# Side-chain swaps in a minibinder against a Microbacterium PqqD family protein

The starting design is a 66-residue minibinder modelled against a PqqD family protein from Microbacterium, or possibly one domain of it.

Target sequence: MSGGRGFPLRLSANVVWTKTGDVVYVANAAGAHPFVLRALEGTAATIWEMLQDGPTEQALFSRIAKAYGVDPEAVIPEVRQFLADLRVGNLLAHDG

Starting design: MSSSSSFFNVEELALSDNYSTKEVYDKLKKIQKRLLEAMKTASPEEKKRIKGFYNLIELQAKKIMQ

Predicted starting complex, target first:
């Protein structure tokens, strides 16, 4: 019963992060661009922790929907936007 | 009692040229203070991450105030 699946999401190579209380602070330590620090709270912090496991997008959507008791379709646009924002900030790697 | 359906509560701190130098510096120092507090209960692995992040912020804070 093996089949194809989406690619695992991966953090950028030089991402540093730490969690203090319920806030995750994250930045790319190797960036040559202006320094950008992100503070992730609530659902964003939780999703950041889920990303550490290298899930596919589909697995991520399912975990989020299940954890928060919401329709998976309802989370897809917001999760994709969040992931895109992480890519812009060099916090999430490009495939390939 | 509002029905907040805020599934994603995302708050990003983007330190950019649009803030005054003092505002950015103060924000960075507040974060460092929180990192030091978190260090007190952190595992050894987390302490390394917190220290690394603290040092990164310190470098940026000094660059801003030069």
């Amino acid at each position: 019963m093996s089949g194809g699946r989406g690619f695992p999401l991966r953090l950028s190579a030089n991402v540093v992060w730490t969690k203090t209380g319920d806030v995750v602070y994250v930045a790319n330590a190797a960036g040559a661009h202006p320094f950008v620090l992100r503070a992730l709270e609530g659902t964003a912090a939780t999703i950041w922790e889920m990303l550490q496991d290298g899930p596919t997008e589909q697995a991520l959507f399912s975990r989020i929907a299940k954890a928060y008791g919401v329709d998976p379709e309802a989370v897809i646009p917001e999760v994709r936007q969040f992931l895109a924002d992480l890519r812009v900030g060099n916090l999430l790697a490009h495939d390939g | 009692m509002s029905s907040s359906s805020s599934f994603f509560n995302v708050e990003e701190l983007a330190l950019s040229d649009n803030y005054s130098t003092k505002e950015v510096y103060d924000k960075l120092k507040k974060i460092q203070k929180r990192l030091l507090e978190a260090m007190k209960t952190a595992s050894p692995e987390e302490k390394k991450r917190i220290k690394g992040f603290y040092n990164l912020i310190e470098l940026q804070a000094k660059k801003i105030m030069q």

Near the binder's N-terminus, loop residues F7 and F8 rest against the target's helices, around T43, I47, V75 and V79. A short binder strand follows, in which V10 touches target F82, E12 forms a salt bridge with target R38, and L13 meets target L37. Two binder helices cover the target's sheet, with F53 of the second helix at the centre.

All structures and outcomes here come from computation, and none from experiment. Each trial is compared with the parent sequence, the best design up to that point.

## 1. Positions 14 and 56

Swapping A to E at position 14 and L to E at position 56 gives a variant that scores below the parent sequence. Binder A14 only grazes target V36, while L56 lies against target A29 and F35. The variant has no reliable pose. Charges may suit these nonpolar surfaces poorly, but the two effects cannot be separated.

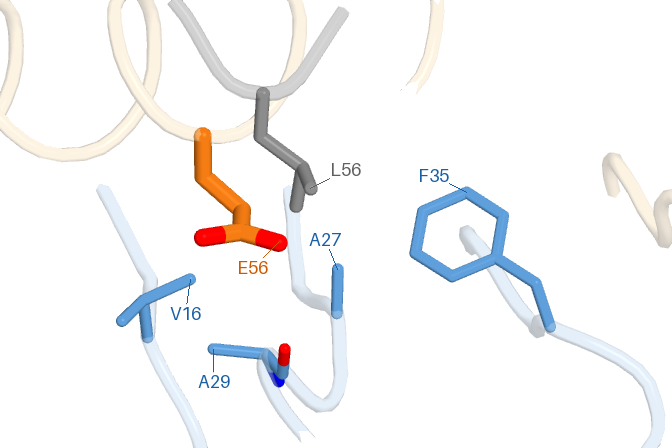
L to E at position 56 near target V16, A27, A29 and F35, with the old side chain gray, the new one orange and target residues blue. Here and below, any dashes link polar atoms that lie close in one sampled model; some don't hold up in repeat predictions, and the text doesn't count them.

## 2. Position 50

With I to F at position 50, the design is predicted to bind worse. This second-helix isoleucine hardly reaches target T18, and the variant cannot be placed with confidence. A rigid ring may fit badly here, though so slight a contact explains little.

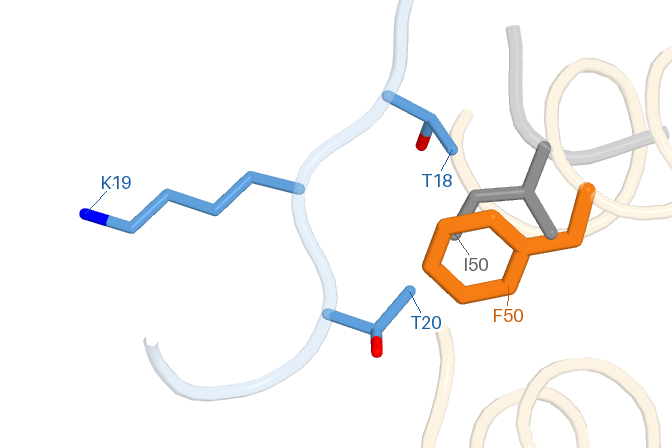
I to F at position 50, beside target T18, K19 and T20.

## 3. Position 34

The swap of R to Y at position 34 scores below the parent sequence. From the first helix, R34 hydrogen-bonds to target Y25. The variant's placement is uncertain, but tyrosine plausibly cannot reproduce a bond made by arginine's long, flexible side chain.

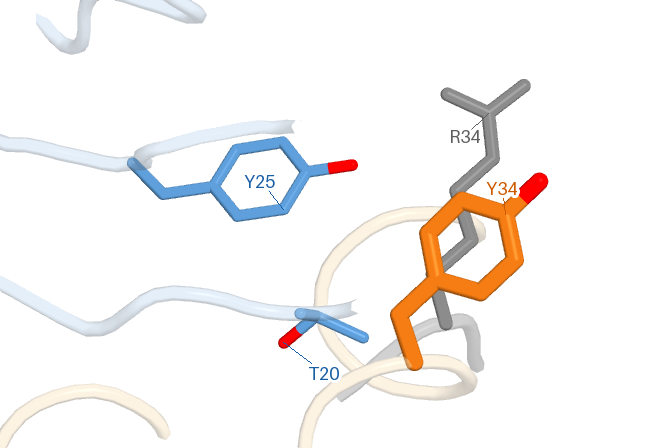
R to Y at position 34, with target T20 and Y25.

## 4. Positions 38 and 60

Together, A to S at position 38 and Q to I at position 60 are predicted to bind worse. Binder A38 touches target T20, and Q60 leans on target F35. No dependable pose emerges. Both new residues favor helices less than the old ones, so either could contribute.

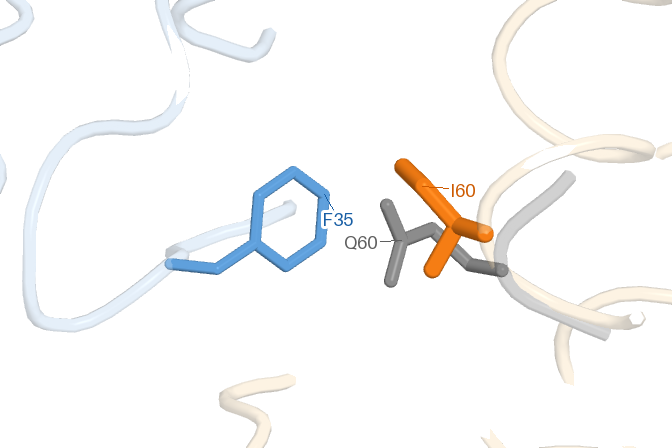
Q to I at position 60, next to target F35.

## 5. Position 31

Changing I to F at position 31 puts the design below the parent sequence. I31, in the first helix, nestles against target Y25 and L37. The variant's binding mode is unresolved, and a reasonable inference is that the larger ring crowds this spot.

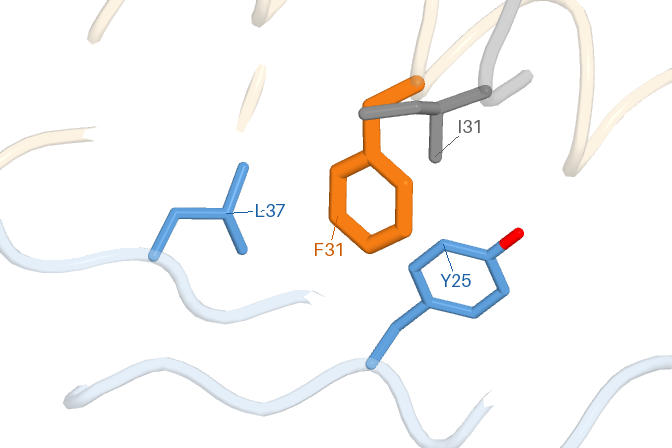
I to F at position 31, with target Y25 and L37.

## 6. Position 13

The design with L to I at position 13 is predicted to bind better. I13 keeps leucine's contact with target L37 and adds a backbone-to-backbone hydrogen bond with it. Beta-branched residues favor extended chains, so isoleucine probably helps the binder strand pair with the target's. This variant becomes the parent sequence.

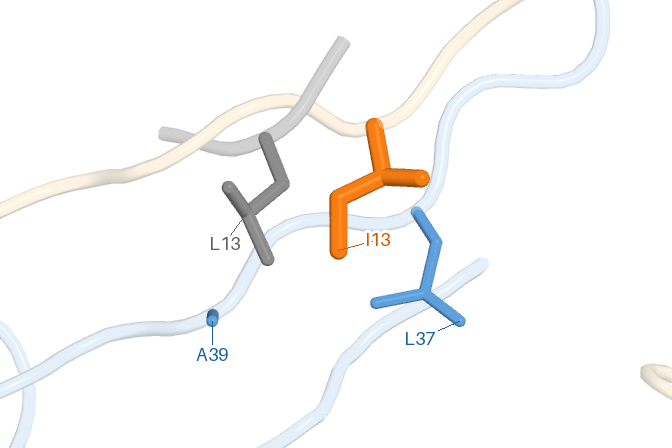
L to I at position 13, alongside target L37 and A39.

## 7. Positions 12 and 31

Combining E to Q at position 12 with I to E at position 31 scores far below the new parent sequence. E12 touches target V36 and pairs with target R38, a salt bridge that neutral glutamine cannot form. The other swap brings charge to a site facing target Y25 and L37. With no trustworthy pose, both remain suspects.

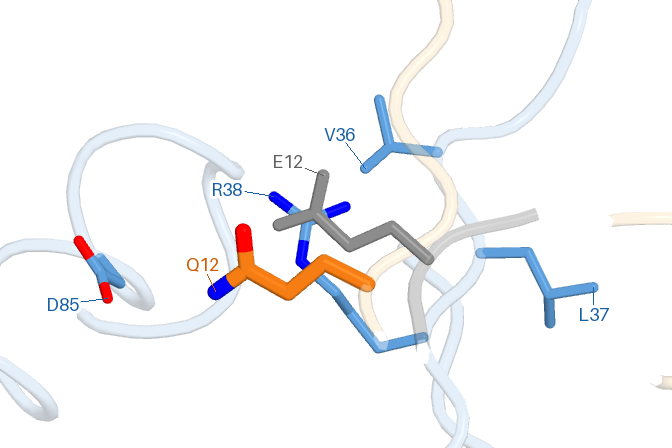
E to Q at position 12, near target V36, L37, R38 and D85.

## 8. Positions 7 and 53

A variant carrying F to N at position 7 and F to Y at position 53 is predicted to bind far worse. Binder F7 now lies along target E78, while F53 is surrounded by the target's sheet, including V16, W17, Y25 and L37. The variant finds no clear placement. Losing one ring or burying a hydroxyl on the other could be responsible.

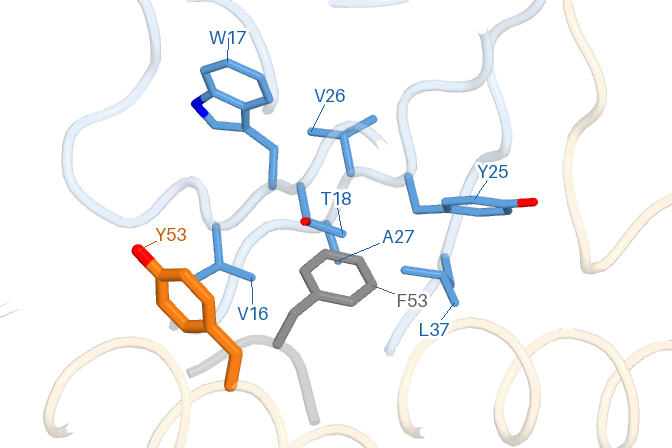
F to Y at position 53, among target V16, W17, T18, Y25, V26, A27 and L37.

## 9. Position 9

After N to G at position 9, the design scores about level with the parent sequence. Glycine gives up asparagine's side-chain contact with target E41 but keeps the backbone hydrogen bond to it. The main chain appears to do the work at this loop position. N9 is retained.

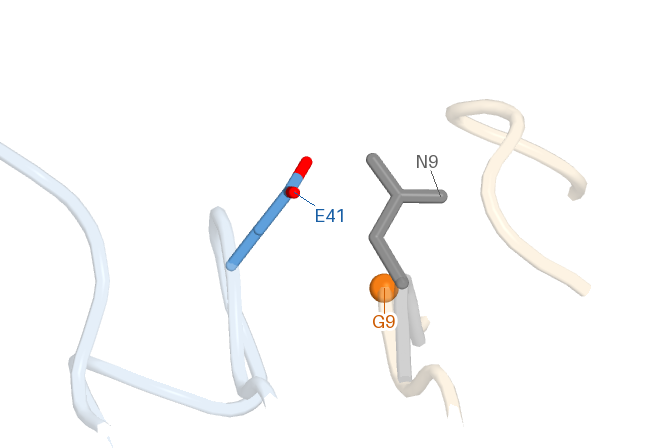
N to G at position 9, beside target E41.

## 10. Position 49

Swapping R to Q at position 49 leaves the design predicted to bind worse. R49 lies against target W17, whereas the shorter glutamine only brushes W17 and T18. A new contact between binder L35 and target Y25 does not compensate. Arginine's reach and flat, charged tip probably suit the tryptophan ring.

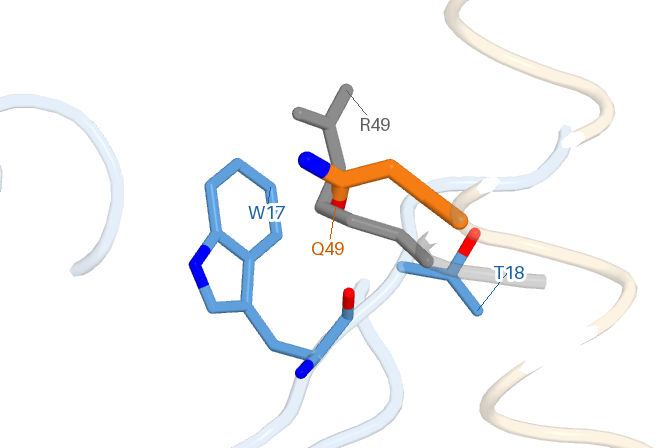
R to Q at position 49, with target W17 and T18.

## 11. Positions 12 and 49

The pair E to A at position 12 and R to M at position 49 scores far below the parent sequence. Alanine cannot bridge to target R38, and methionine offers target W17 length without charge. The modelled complex is too uncertain to show which matters more.

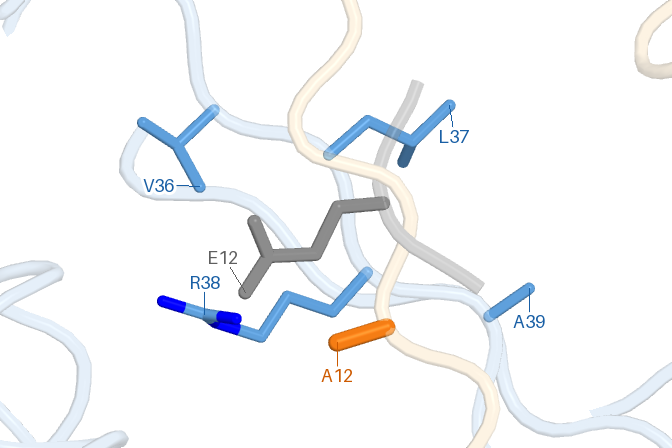
E to A at position 12, near target V36, L37, R38 and A39.

## 12. Positions 31 and 60

With I to Y at position 31 and Q to F at position 60, the design is predicted to bind far worse. The swaps put rings where I31 meets target Y25 and L37 and where Q60 meets target F35. No convincing pose results. Crowding at position 31 would agree with trial 5, although F60 may also contribute.

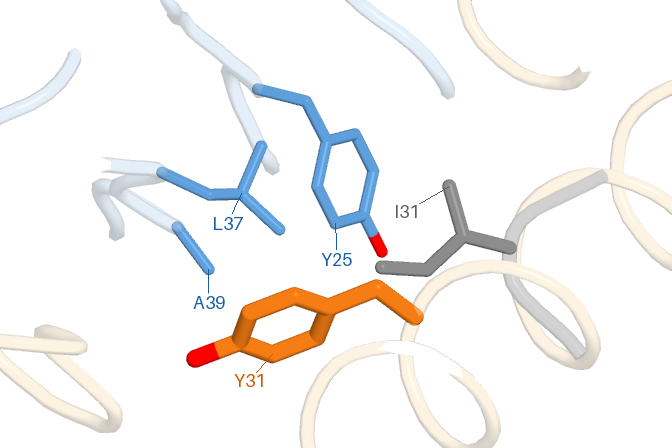
I to Y at position 31, with target Y25, L37 and A39.

## 13. Positions 35 and 50

Swapping L to K at position 35 and I to M at position 50 drops the design far below the parent sequence. Both original residues skim target T18, and L35 also skims T20. The variant's pose is undetermined, and such light contacts do not explain the loss. Packing between the binder's own helices may be disturbed.

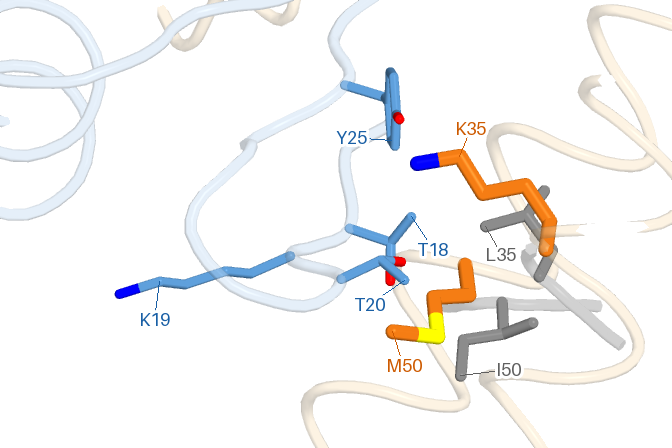
L to K at position 35 and I to M at position 50, with the variant laid onto the earlier design's pose near target T18, K19, T20 and Y25.

## 14. Positions 53 and 56

The combination of F to Y at position 53 and L to F at position 56 is predicted to bind far worse. It adds a hydroxyl where F53 covers the target's sheet, and bulk where L56 touches target F35. The variant cannot be positioned reliably. Y53 also appears in trial 8, which casts suspicion on it, but it is not tested alone.

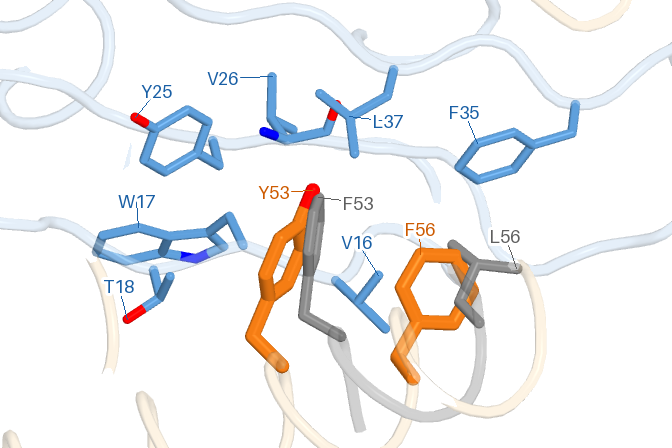
F to Y at position 53 and L to F at position 56, facing target V16, W17, T18, Y25, V26, F35 and L37.

## 15. Positions 10 and 12

V to I at position 10, together with E to A at position 12, scores far below the parent sequence. V10 touches target R38 and L40, but I10 meets A44 and F82 instead. A12 still touches target R38 while losing the salt bridge and the V36 contact. Binder F8 also leaves target T43, and binder L35 gains target Y25. The missing charge pair is a likely cost, though the rearrangement may matter too.

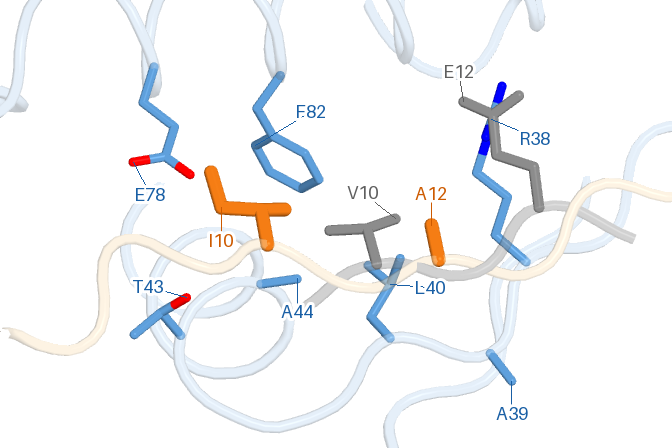
V to I at position 10 and E to A at position 12, with the old binder laid onto the new pose near target R38, A39, L40, T43, A44, E78 and F82.

## 16. Position 31

Made on the parent sequence that carries I13, the swap of I to F at position 31 is predicted to bind far worse. As in trial 5, replacing the isoleucine against target Y25 and L37 leaves no credible pose. Seeing this in two backgrounds supports a limit on size here.

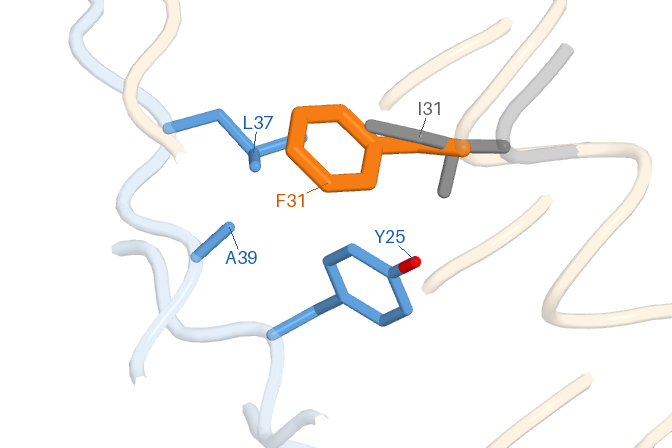
I to F at position 31, with the variant laid onto the earlier design's pose beside target Y25, L37 and A39.

## 17. Positions 14 and 53

Pairing A to V at position 14 with F to M at position 53 scores far above the parent sequence. V14 keeps alanine's contact with target V36 and extends to P34. M53 covers the same target patch as phenylalanine, apart from A27. Binder L56 gains target V16, while binder I31 loses target L37.

Valine may cover the target's nonpolar loop more fully, and flexible methionine may follow the sheet better than a ring. Neither swap is isolated, and both enter the parent sequence.

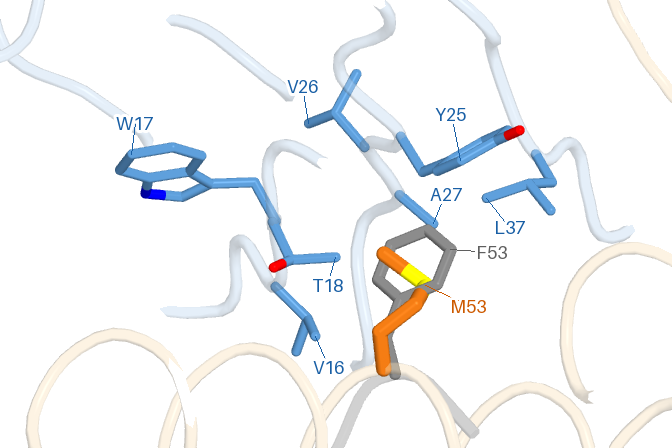
F to M at position 53, among target V16, W17, T18, Y25, V26, A27 and L37.

## 18. Positions 12 and 13

With E to Q at position 12 and I to L at position 13, the design is predicted to bind worse. The pose shifts. Q12 trades the salt bridge for hydrogen bonds to target R38 and D85 and a contact with F82. L13 bonds to the backbone of target A39 instead of L37.

Binder V10 gains target A44 and F82, and binder L15 reaches target L37, but binder F7 and N9 lose target E78 and E41, respectively. The strand seems to slip out of register, and either swap could be the cause.

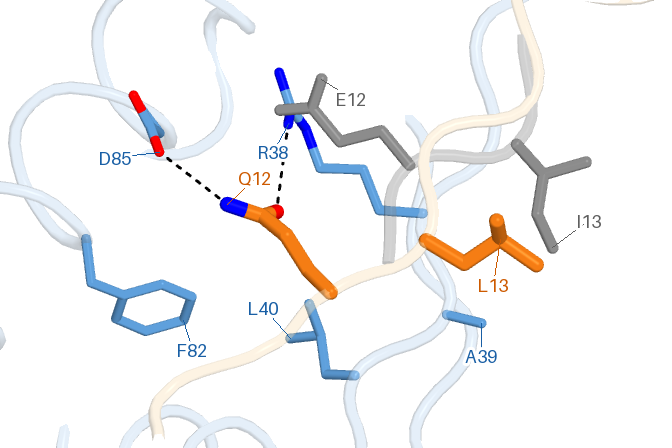
E to Q at position 12 and I to L at position 13, with the old binder laid onto the new pose near target R38, A39, L40, F82 and D85.

## 19. Positions 31 and 50

Swapping I to V at position 31 and I to M at position 50 scores about the same as the parent sequence. V31 touches target L37 as well as Y25, and M50 settles more fully against target T18. Binder L28 gains target L37, while binder V14 loses target P34. These aliphatic swaps seem tolerated together, but are not carried forward.

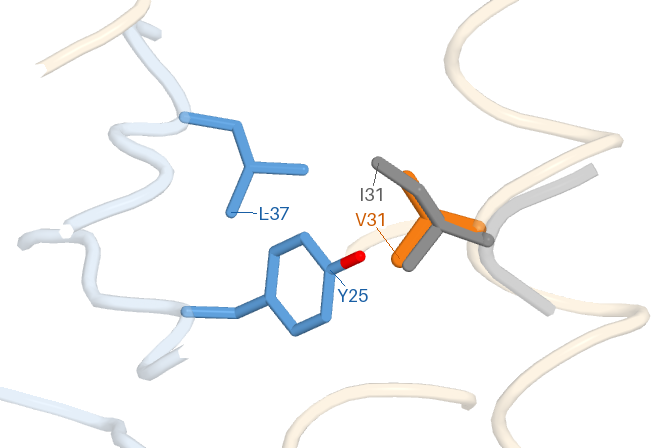
I to V at position 31, with target Y25 and L37.

## The final design

The best design comes from trial 17 and carries L to I at position 13, A to V at position 14 and F to M at position 53. It is predicted to bind far better than the starting design, with a confidently modelled interface.

Final sequence: MSSSSSFFNVEEIVLSDNYSTKEVYDKLKKIQKRLLEAMKTASPEEKKRIKGMYNLIELQAKKIMQ

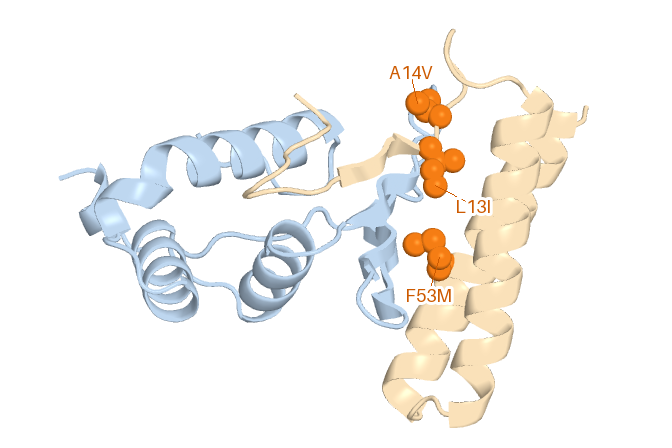
The whole final complex, with the target pale blue, the binder pale orange and side chains that differ from the start as orange spheres.

## What the target wants from a binder

The predictions favor a binder strand paired with the target's, through backbone bonds from binder N9, E11 and I13 to target E41, A39 and L37, respectively. They favor isoleucine over leucine at position 13, and probably an acid at 12 facing target R38. Ahead of the strand, binder F7 and F8 supply rings against the target's helices, though their individual importance is untested.

Over the target's sheet and nearby loop, the predictions favor nonpolar side chains without rings: M53 and V14, supported as a pair, with L56 alongside and isoleucine or valine at 31. Arginine is preferred at binder positions 34 and 49, facing target Y25 and W17.

The clearest swaps to avoid are phenylalanine at 31 or 50, tyrosine at 34 and glutamine at 49. Tyrosine at 53, loss of the charge at 12, and new charges at 14, 31, 35 or 56 also look unfavorable, although that evidence comes only from paired swaps.